# Reshaping a nanobody against a pentatricopeptide repeat protein

A phenylalanine stood out from one helix of the target, a pentatricopeptide repeat-containing protein from the Pentapetalae group of flowering plants. Leucines and an isoleucine extended that oily patch, and lysines, glutamates and a short loop lay around it. A nanobody was modelled against this site. None of what follows came from a binding experiment: the structures and outcomes alike were computed.

The target sequence: MLTFGKKKLIGGVEKLFSDLIKEGLQPDTRAYTELIGAYLKVDRIDKAMETYELMKASGCIPDELTLTIMIRNLESAGRDELSAIIKNDCAQYLDYPNKFLNEVARKYVSS

The starting nanobody: EVQLVESGGGLVQAGGSLRLSCVASGIDIRLRQMAWYRQPPGNERDWVATIIGSMLFYADSVKGRFTVSRDNAKNTLYLQMNSLEPEDTATYYCWDQNSKIWGQGTLVTVSS

Predicted starting complex, target first:
């Protein structure tokens, strides 16, 4: 169950999404990434994964920021099976997927 | 080819209910940003509601009275309209954001 503060955070991001939609606009990669981040922050992994799949289906290309926050938060939550799905996508969307994955892992474990 | 066909409009008394349907072909509505709009007589089209994934967004004027849903097996989007008011009188249109395709519209008339 979400706390009051977490419910307000989600409501705020969904309001911004709604404003785009009210204006007749399609959310872009940045808008989807903000929503993904908000769901991850409140531990709604199911919603974050759904939003990620919607981003791809809408034609919005996940960028390094999107992929980083997904991988880091999923692994931090112990959901390595989901993180693997995101890692498999990196080859599709990034010019240098192995370099990117090494950097994400390095920041996680170095020092 | 994307086609959207609305139905379910009609004449209803204030306070009544109607369910509109939008049957889609040429797309799979599960992953689409789809919306309902309405055009009151002599006015521009107004946004009513949008569904994208499990996220639902409603115009303030219909929040709490209207519900969007979909039936994936029938590839059909629904608009359940409750507590109808004369101000809800309009032609209701289904919209697919990706293809930019409108349906033909279905007329809803709410009498006082």
């Amino acid at each position: 169950m979400l706390t009051f503060g977490k419910k307000k955070l989600i409501g705020g991001v969904e309001k911004l999404f709604s404003d785009l939609i009210k204006e007749g606009l399609q959310p872009d990669t940045r808008a989807y990434t903000e929503l993904i981040g908000a769901y991850l922050k409140v531990d709604r992994i199911d919603k974050a994964m759904e939003t990620y799949e919607l981003m791809k289906a809408s034609g919005c290309i996940p960028d390094e920021l999107t992929l980083t926050i997904m991988i880091r938060n999923l692994e931090s939550a112990g959901r390595d099976e989901l993180s693997a799905i995101i890692k498999n996508d990196c080859a599709q969307y990034l010019d240098y997927p192995n370099k990117f994955l090494n950097e994400v892992a390095r920041k996680y474990v170095s020092s | 080819e994307v086609q959207l066909v609305e139905s379910g409009g009609g004449l209803v008394q204030a306070g009544g209910s109607l369910r509109l349907s939008c049957v889609a072909s040429g797309i799979d509505i599960r992953l689409r940003q789809m919306a309902w709009y309405r055009q009151p007589p002599g006015n521009e089209r107004d946004w009513v509601a949008t569904i994208i994934g499990s996220m639902l967004f409603y115009a303030d004027s219909v929040k709490g009275r209207f519900t969007v849903s979909r039936d994936n097996a029938k590839n059909t989007l629904y608009l359940q309209m409750n507590s109808l008011e004369p101000e809800d009188t309009a032609t209701y249109y289904c919209w697919d954001q990706n293809s930019k395709i409108w349906g033909q519209g279905t007329l809803v008339t709410v009498s006082s």

Residues are numbered sequentially along each chain, without an antibody numbering scheme. At the start, the nanobody's CDR2 loop lay across the target's Phe17, Ile21 and Leu54, helped by Leu31 from CDR1, Gln97 from CDR3 and Trp47 from the framework. Each mutant made one swap in the running best, initially this starting design, and was compared with it.

## Lysine in place of Ser54

With lysine in place of Ser54, in CDR2, the nanobody was far less likely to bind, by the model. The serine had hydrogen-bonded to the target's Lys47 and Glu50, while its backbone also bonded to Glu50. The mutant had no reliable pose. Lysine can pair with glutamate, but here it was probably too long, and it may have been repelled by Lys47.

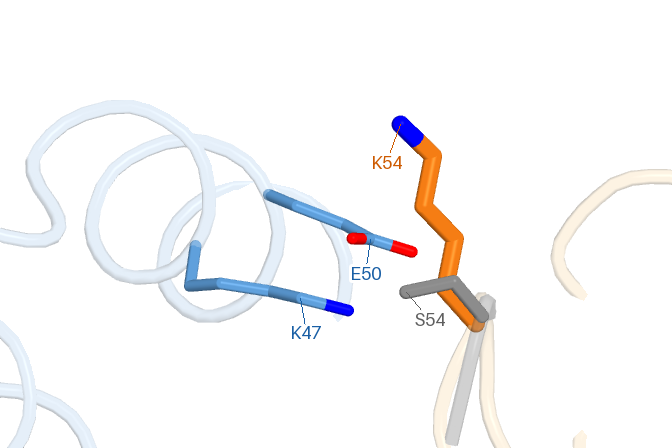
Lysine in place of Ser54, laid onto the earlier design's pose near Lys47 and Glu50, with the old side chain gray, the new one orange and target residues blue. Here and below, any dashes link polar atoms that lie close in one sampled model; only those that persist from model to model count as bonds in the text.

## Proline in place of Gly53

Proline in place of Gly53, also in CDR2, was predicted to impair binding severely. The glycine had only grazed the target's Glu50 and Leu54, and the model could not place the mutant with confidence. Glycine takes little room and allows backbone shapes that other residues resist, so either property may have mattered.

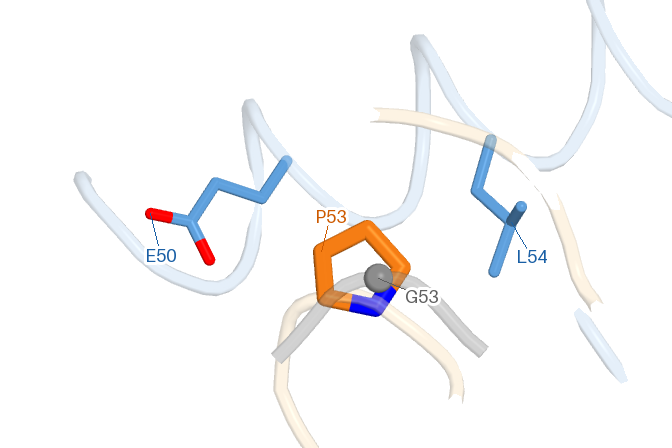
Proline in place of Gly53, beside the target's Glu50 and Leu54.

## Isoleucine in place of Gln33

The mutant with isoleucine in place of Gln33 scored far below the running best. This CDR1 glutamine had rested lightly against the target's Ile21 and the loop of Leu25, Gln26 and Pro27. No dependable complex emerged after the swap. A flexible, polar side chain may have suited the loop's backbone better than a branched, greasy one.

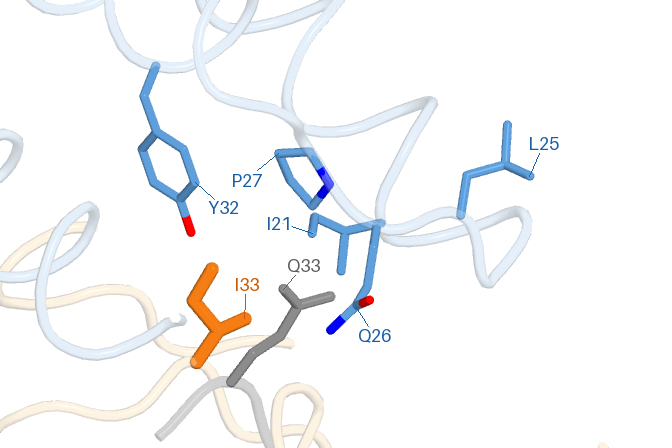
Isoleucine in place of Gln33, with the target's Ile21, Leu25, Gln26, Pro27 and Tyr32.

## Isoleucine in place of Met55

Putting isoleucine in place of Met55 made binding much less likely, by the model. From CDR2, methionine had reached the target's Phe17 and Leu35, whereas the mutant's position was uncertain. Both side chains are hydrophobic, which suggested a problem of shape: methionine is long and pliable, while isoleucine branches close to the backbone.

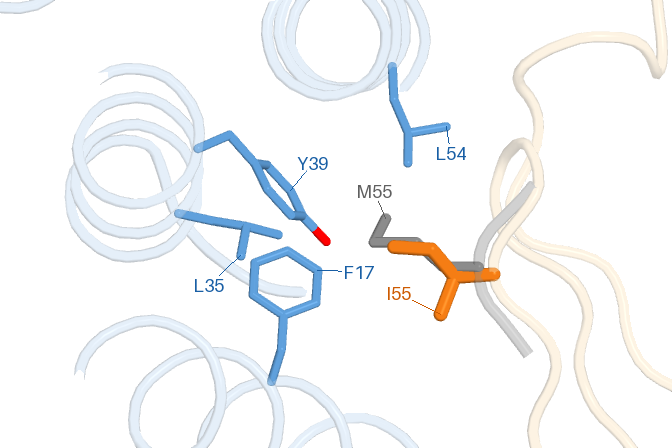
Isoleucine in place of Met55, among the target's Phe17, Leu35, Tyr39 and Leu54.

## Threonine in place of Gly53

Threonine in place of Gly53 scored far below the running best and left no trustworthy pose. Its hydroxyl could in principle have bonded to the target's Glu50, but even this modest side chain seemed too much for the spot glycine had occupied.

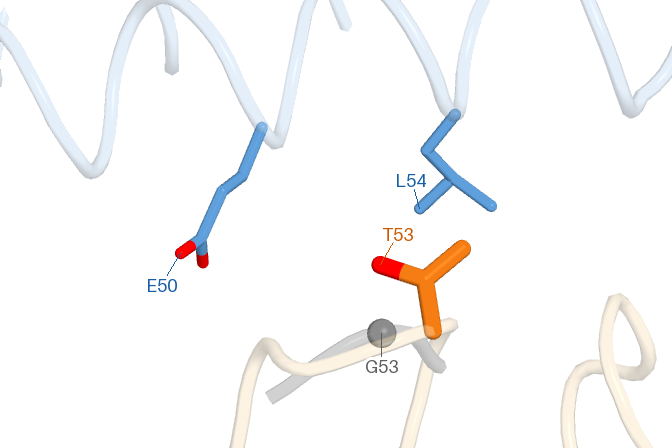
Threonine in place of Gly53, next to the target's Glu50 and Leu54.

## Valine in place of Leu31

Valine in place of Leu31 was predicted to impair binding. The CDR1 leucine had leaned on the target's Leu54 and Ala57, and the mutant did not settle convincingly on the site. Valine is oily too, but one carbon shorter, and it perhaps fell short of that helix.

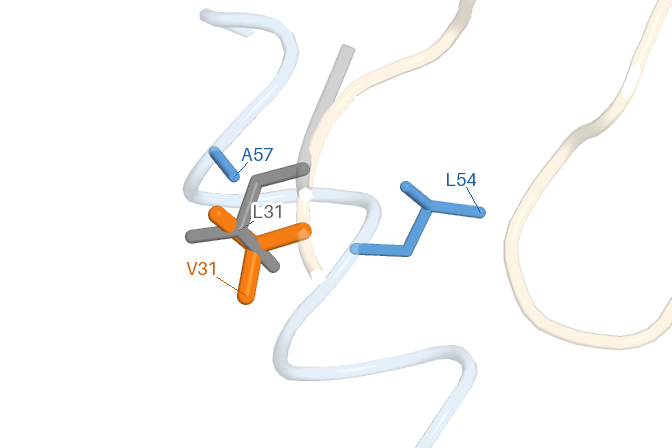
Valine in place of Leu31, facing the target's Leu54 and Ala57.

## Arginine in place of Gly53

By the model, arginine in place of Gly53 left the nanobody far less likely to bind. The target's nearby Glu50 offered an opposite charge, yet no credible pose appeared. As with proline and threonine, the likely cost was giving up glycine's small size or backbone freedom.

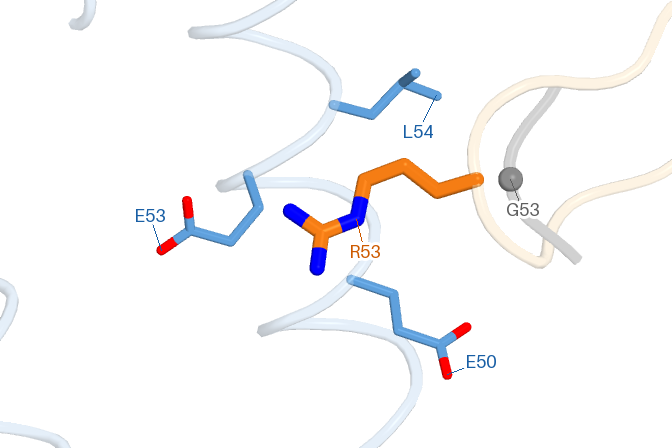
Arginine in place of Gly53, with the target's Glu50, Glu53 and Leu54.

## Threonine in place of Phe57

A large drop in predicted binding followed with threonine in place of Phe57. The CDR2 ring had covered the target's Phe17, Ser18 and Ile21, and the model lost confidence in the complex without it. Small and partly polar, threonine probably could not bury that hydrophobic stretch.

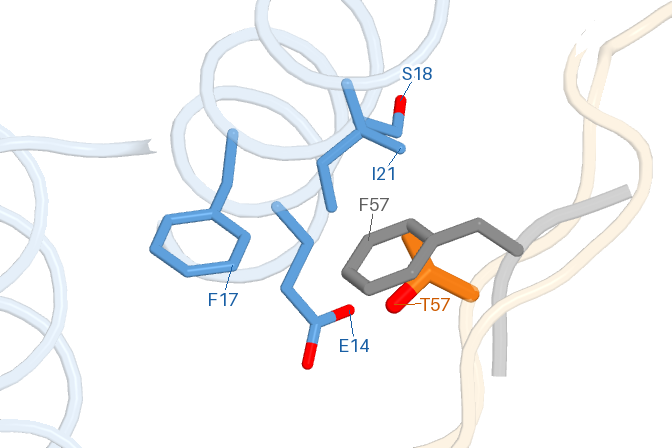
Threonine in place of Phe57, near the target's Glu14, Phe17, Ser18 and Ile21.

## Glutamine in place of Ile52

Glutamine in place of Ile52, in CDR2, scored below the running best. Isoleucine had pressed against the target's Leu54, while the mutant's placement remained doubtful. A polar amide was plausibly a poor partner for that leucine, since burying it means stripping away water.

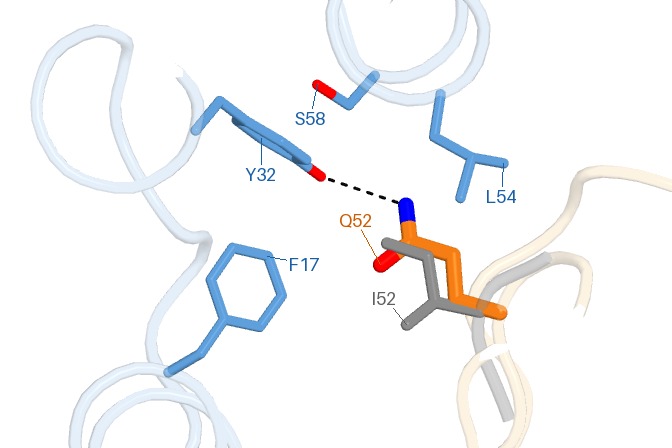
Glutamine in place of Ile52, with the target's Phe17, Tyr32, Leu54 and Ser58.

## Leucine in place of Ile52

Leucine in place of Ile52 was predicted to improve binding greatly, and this mutant became the running best. Leucine kept the contact with the target's Leu54, and elsewhere the nanobody's Gln33 gained a hydrogen bond to the backbone of the target's Leu25. Moving the branch one carbon outward preserved the oily chemistry and may have let the nanobody seat more snugly.

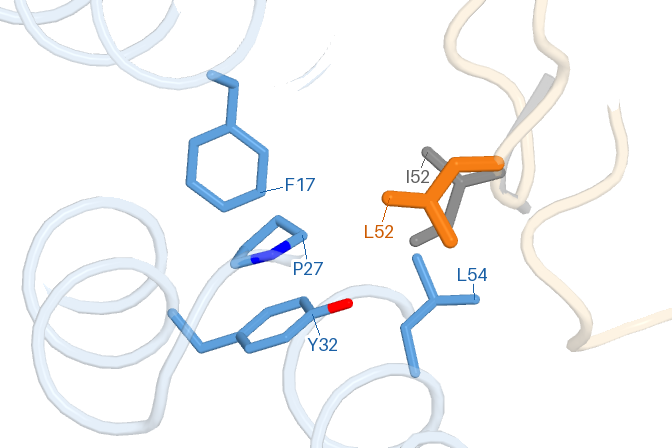
Leucine in place of Ile52, with the target's Phe17, Pro27, Tyr32 and Leu54.

## Leucine in place of Phe57

With leucine in place of Phe57, the mutant scored about level with the running best, so phenylalanine stayed. Leucine still touched the target's Ser18 and Ile21 but traded Phe17 for Lys22, and the nanobody's Met55 lost contact with the target's Leu35. A sizeable hydrophobic side chain apparently sufficed here, even without a ring.

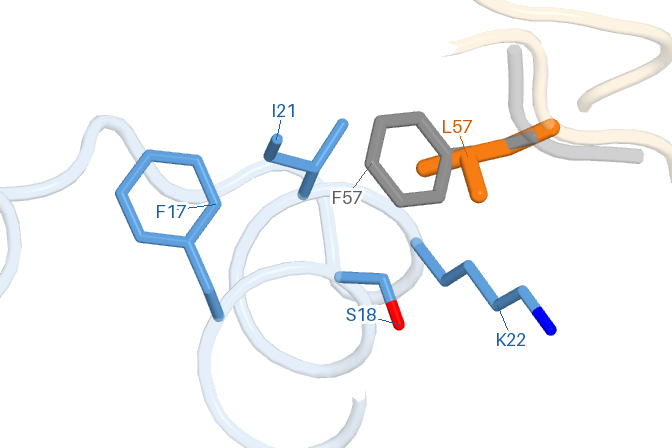
Leucine in place of Phe57, along the target's Phe17, Ser18, Ile21 and Lys22.

## Phenylalanine in place of Thr50

Phenylalanine in place of Thr50 made the nanobody much less likely to bind, by the model. The CDR2 threonine had sat against the target's Ile21, and the mutant found no convincing position. A ring would normally suit an isoleucine neighbour, so there was probably no room for one.

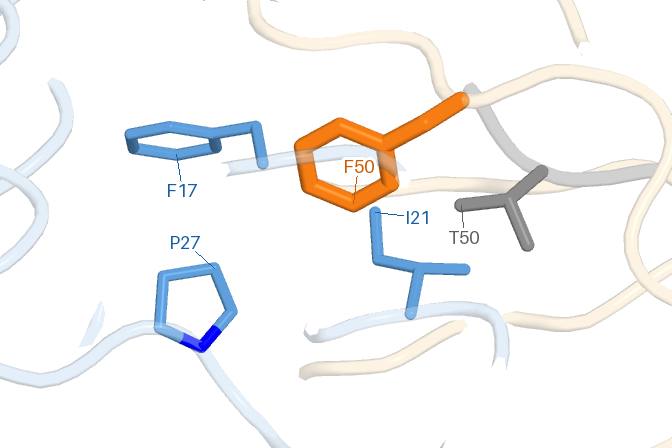
Phenylalanine in place of Thr50, near the target's Phe17, Ile21 and Pro27.

## Histidine in place of Arg32

Histidine in place of Arg32 scored above the running best and was carried forward alongside Leu52. Neither residue at this CDR1 position made lasting contact with the target. The neighbouring Leu31 gained a contact with the target's Glu53, while the framework's Lys63 came near the target's Lys22, normally an unfavourable pairing. These contacts did not clearly explain the gain, which may have come indirectly through the loop's shape.

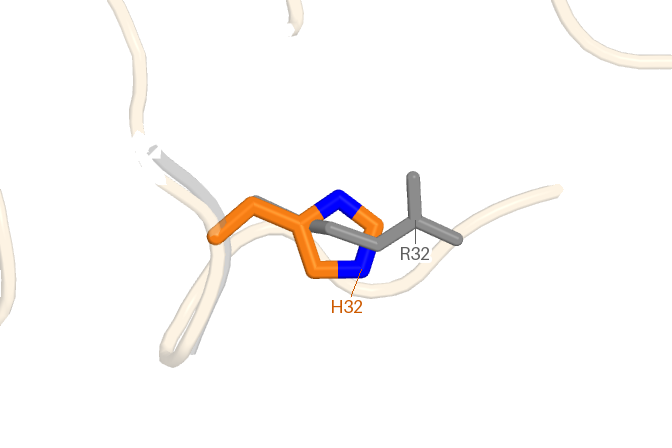
Histidine in place of Arg32, with no target residue close enough to be drawn.

## Histidine in place of Phe57

Histidine in place of Phe57 was predicted to impair binding heavily. Like leucine, it touched the target's Ser18, Ile21 and Lys22 and let go of Phe17, but the wider interface shifted as well. The nanobody's Leu31 left the target's Glu53 and Leu54, its Trp47 exchanged Ile21 for Glu23, and its Leu52 picked up Ile21. Given the leucine and threonine results, polarity seemed a likelier cause than the lost Phe17 contact alone.

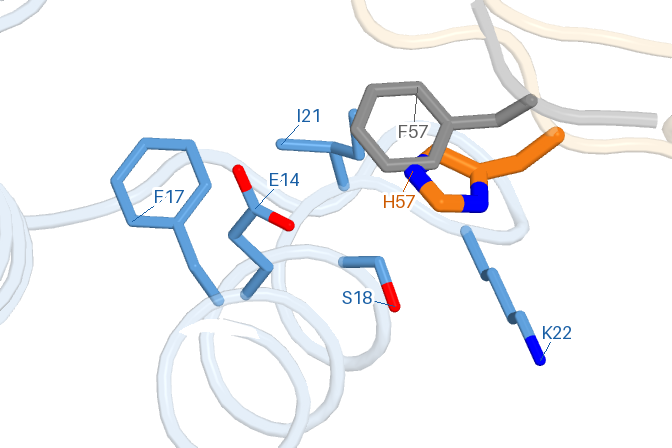
Histidine in place of Phe57, with the target's Glu14, Phe17, Ser18, Ile21 and Lys22.

## Proline in place of Gln33

The mutant carrying proline in place of Gln33 was far less likely to bind, by the model. In the running best, glutamine lay against the target's Ile21 and hydrogen-bonded to the backbone of Leu25. With proline, no pose could be trusted. Like isoleucine, it had no side-chain amide to offer the target's loop, and it may also have distorted the nanobody's backbone.

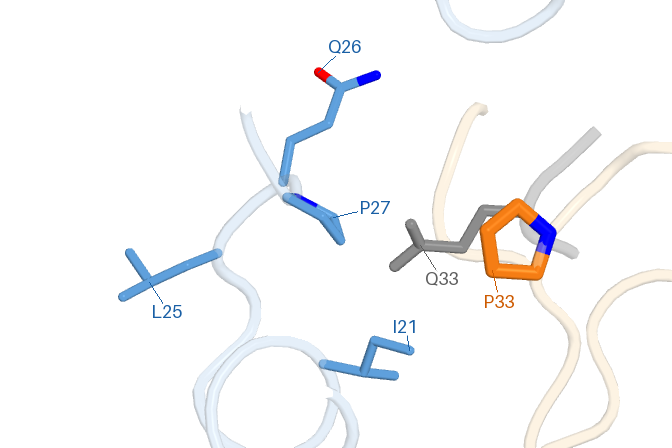
Proline in place of Gln33, by the target's Ile21, Leu25, Gln26 and Pro27.

## Leucine in place of Gly53

Leucine in place of Gly53 scored far below the running best. Glycine's light contact with the target's Glu50 and Leu54 again gave way to an uncertain complex. Rigid, polar, charged and oily replacements had all fared similarly, pointing to space or backbone geometry as the constraint.

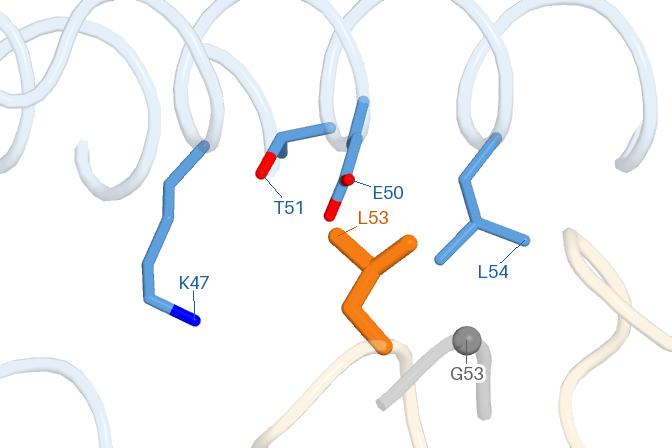
Leucine in place of Gly53, with the target's Lys47, Glu50, Thr51 and Leu54.

## Glutamine in place of Leu52

Glutamine in place of Leu52 was predicted to impair binding. Leucine had been touching the target's Phe17 and Leu54; glutamine kept Leu54, lost Phe17 and hydrogen-bonded to Tyr32. Meanwhile, the nanobody's Gln33 gave up the target's Ile21 and the Leu25 backbone and bonded to Gln26 instead. The new hydrogen bonds apparently did not make up for the lost hydrophobic fit and backbone bond.

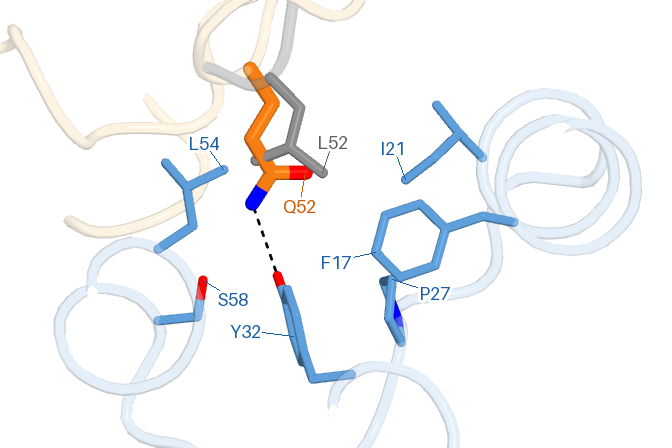
Glutamine in place of Leu52, among the target's Phe17, Ile21, Pro27, Tyr32, Leu54 and Ser58.

## Glutamate in place of Asn98

Glutamate in place of Asn98, in CDR3, scored far below the running best. Asparagine had hydrogen-bonded to the target's Gln26 and the backbone of Ala57, whereas glutamate merely brushed those residues and Ser58. The longer, charged side chain cannot donate a hydrogen bond as an amide does, which probably accounted for much of the loss.

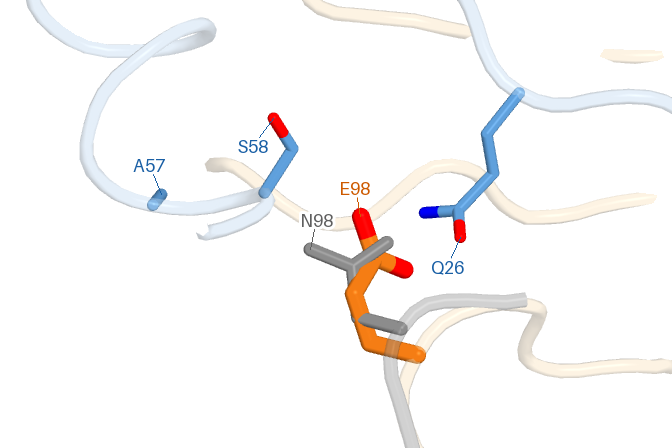
Glutamate in place of Asn98, near the target's Gln26, Ala57 and Ser58.

## Tyrosine in place of Leu31

Tyrosine in place of Leu31 left the nanobody about as likely to bind, by the model, and leucine was retained. The ring kept leucine's contacts with the target's Glu53 and Leu54 but lost Ala57. Together with the valine result, this suggested that the position needed enough reach and gained little from extra bulk.

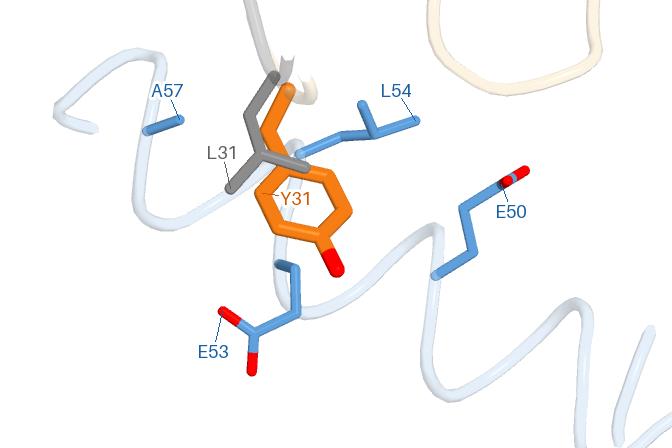
Tyrosine in place of Leu31, with the target's Glu50, Glu53, Leu54 and Ala57.

## The final design and what the target wanted

The best design overall carried leucine in place of Ile52 and histidine in place of Arg32. It scored far above the starting nanobody, and its interface was predicted with confidence.

The final sequence: EVQLVESGGGLVQAGGSLRLSCVASGIDIRLHQMAWYRQPPGNERDWVATILGSMLFYADSVKGRFTVSRDNAKNTLYLQMNSLEPEDTATYYCWDQNSKIWGQGTLVTVSS

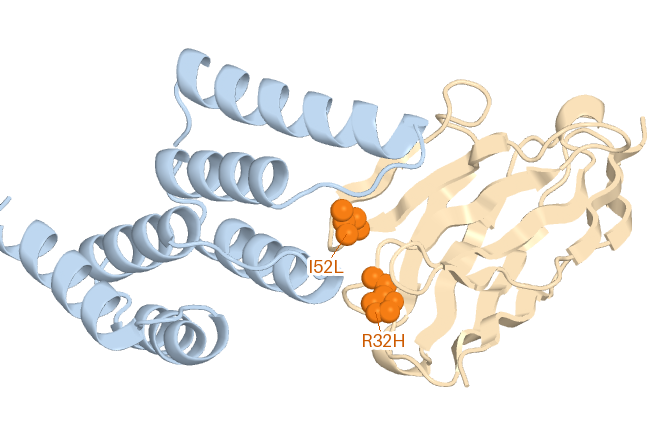
The whole final complex, with the target pale blue, the nanobody pale orange and the side chains that differ from the start as orange spheres.

The predictions favoured well-fitted hydrophobic side chains over the target's Phe17, Ile21, Leu35 and Leu54. On the nanobody, that meant leucine at 52, flexible methionine at 55, phenylalanine or leucine at 57, and leucine or tyrosine at 31. Compact Thr50 and the framework's Trp47 helped cover the target's Ile21.

Around that patch, the model preferred neutral hydrogen-bonding groups: Ser54 for the target's Lys47 and Glu50, Gln33 for the Leu25 backbone, and Asn98 for Gln26 and the Ala57 backbone. The nanobody's Gln97 also touched Gln26 and its Asp60 formed a salt bridge with Lys22, though neither was varied. Away from direct contact, histidine was favoured over arginine at 32.

The predictions argued against replacing the nanobody's Gly53, crowding position 50, shortening 31, or branching close to the backbone at 55. They also disfavoured polar side chains at 52 and 57, and trading the hydrogen-bonding residues at 33, 54 and 98 for the nonpolar or charged ones tried there.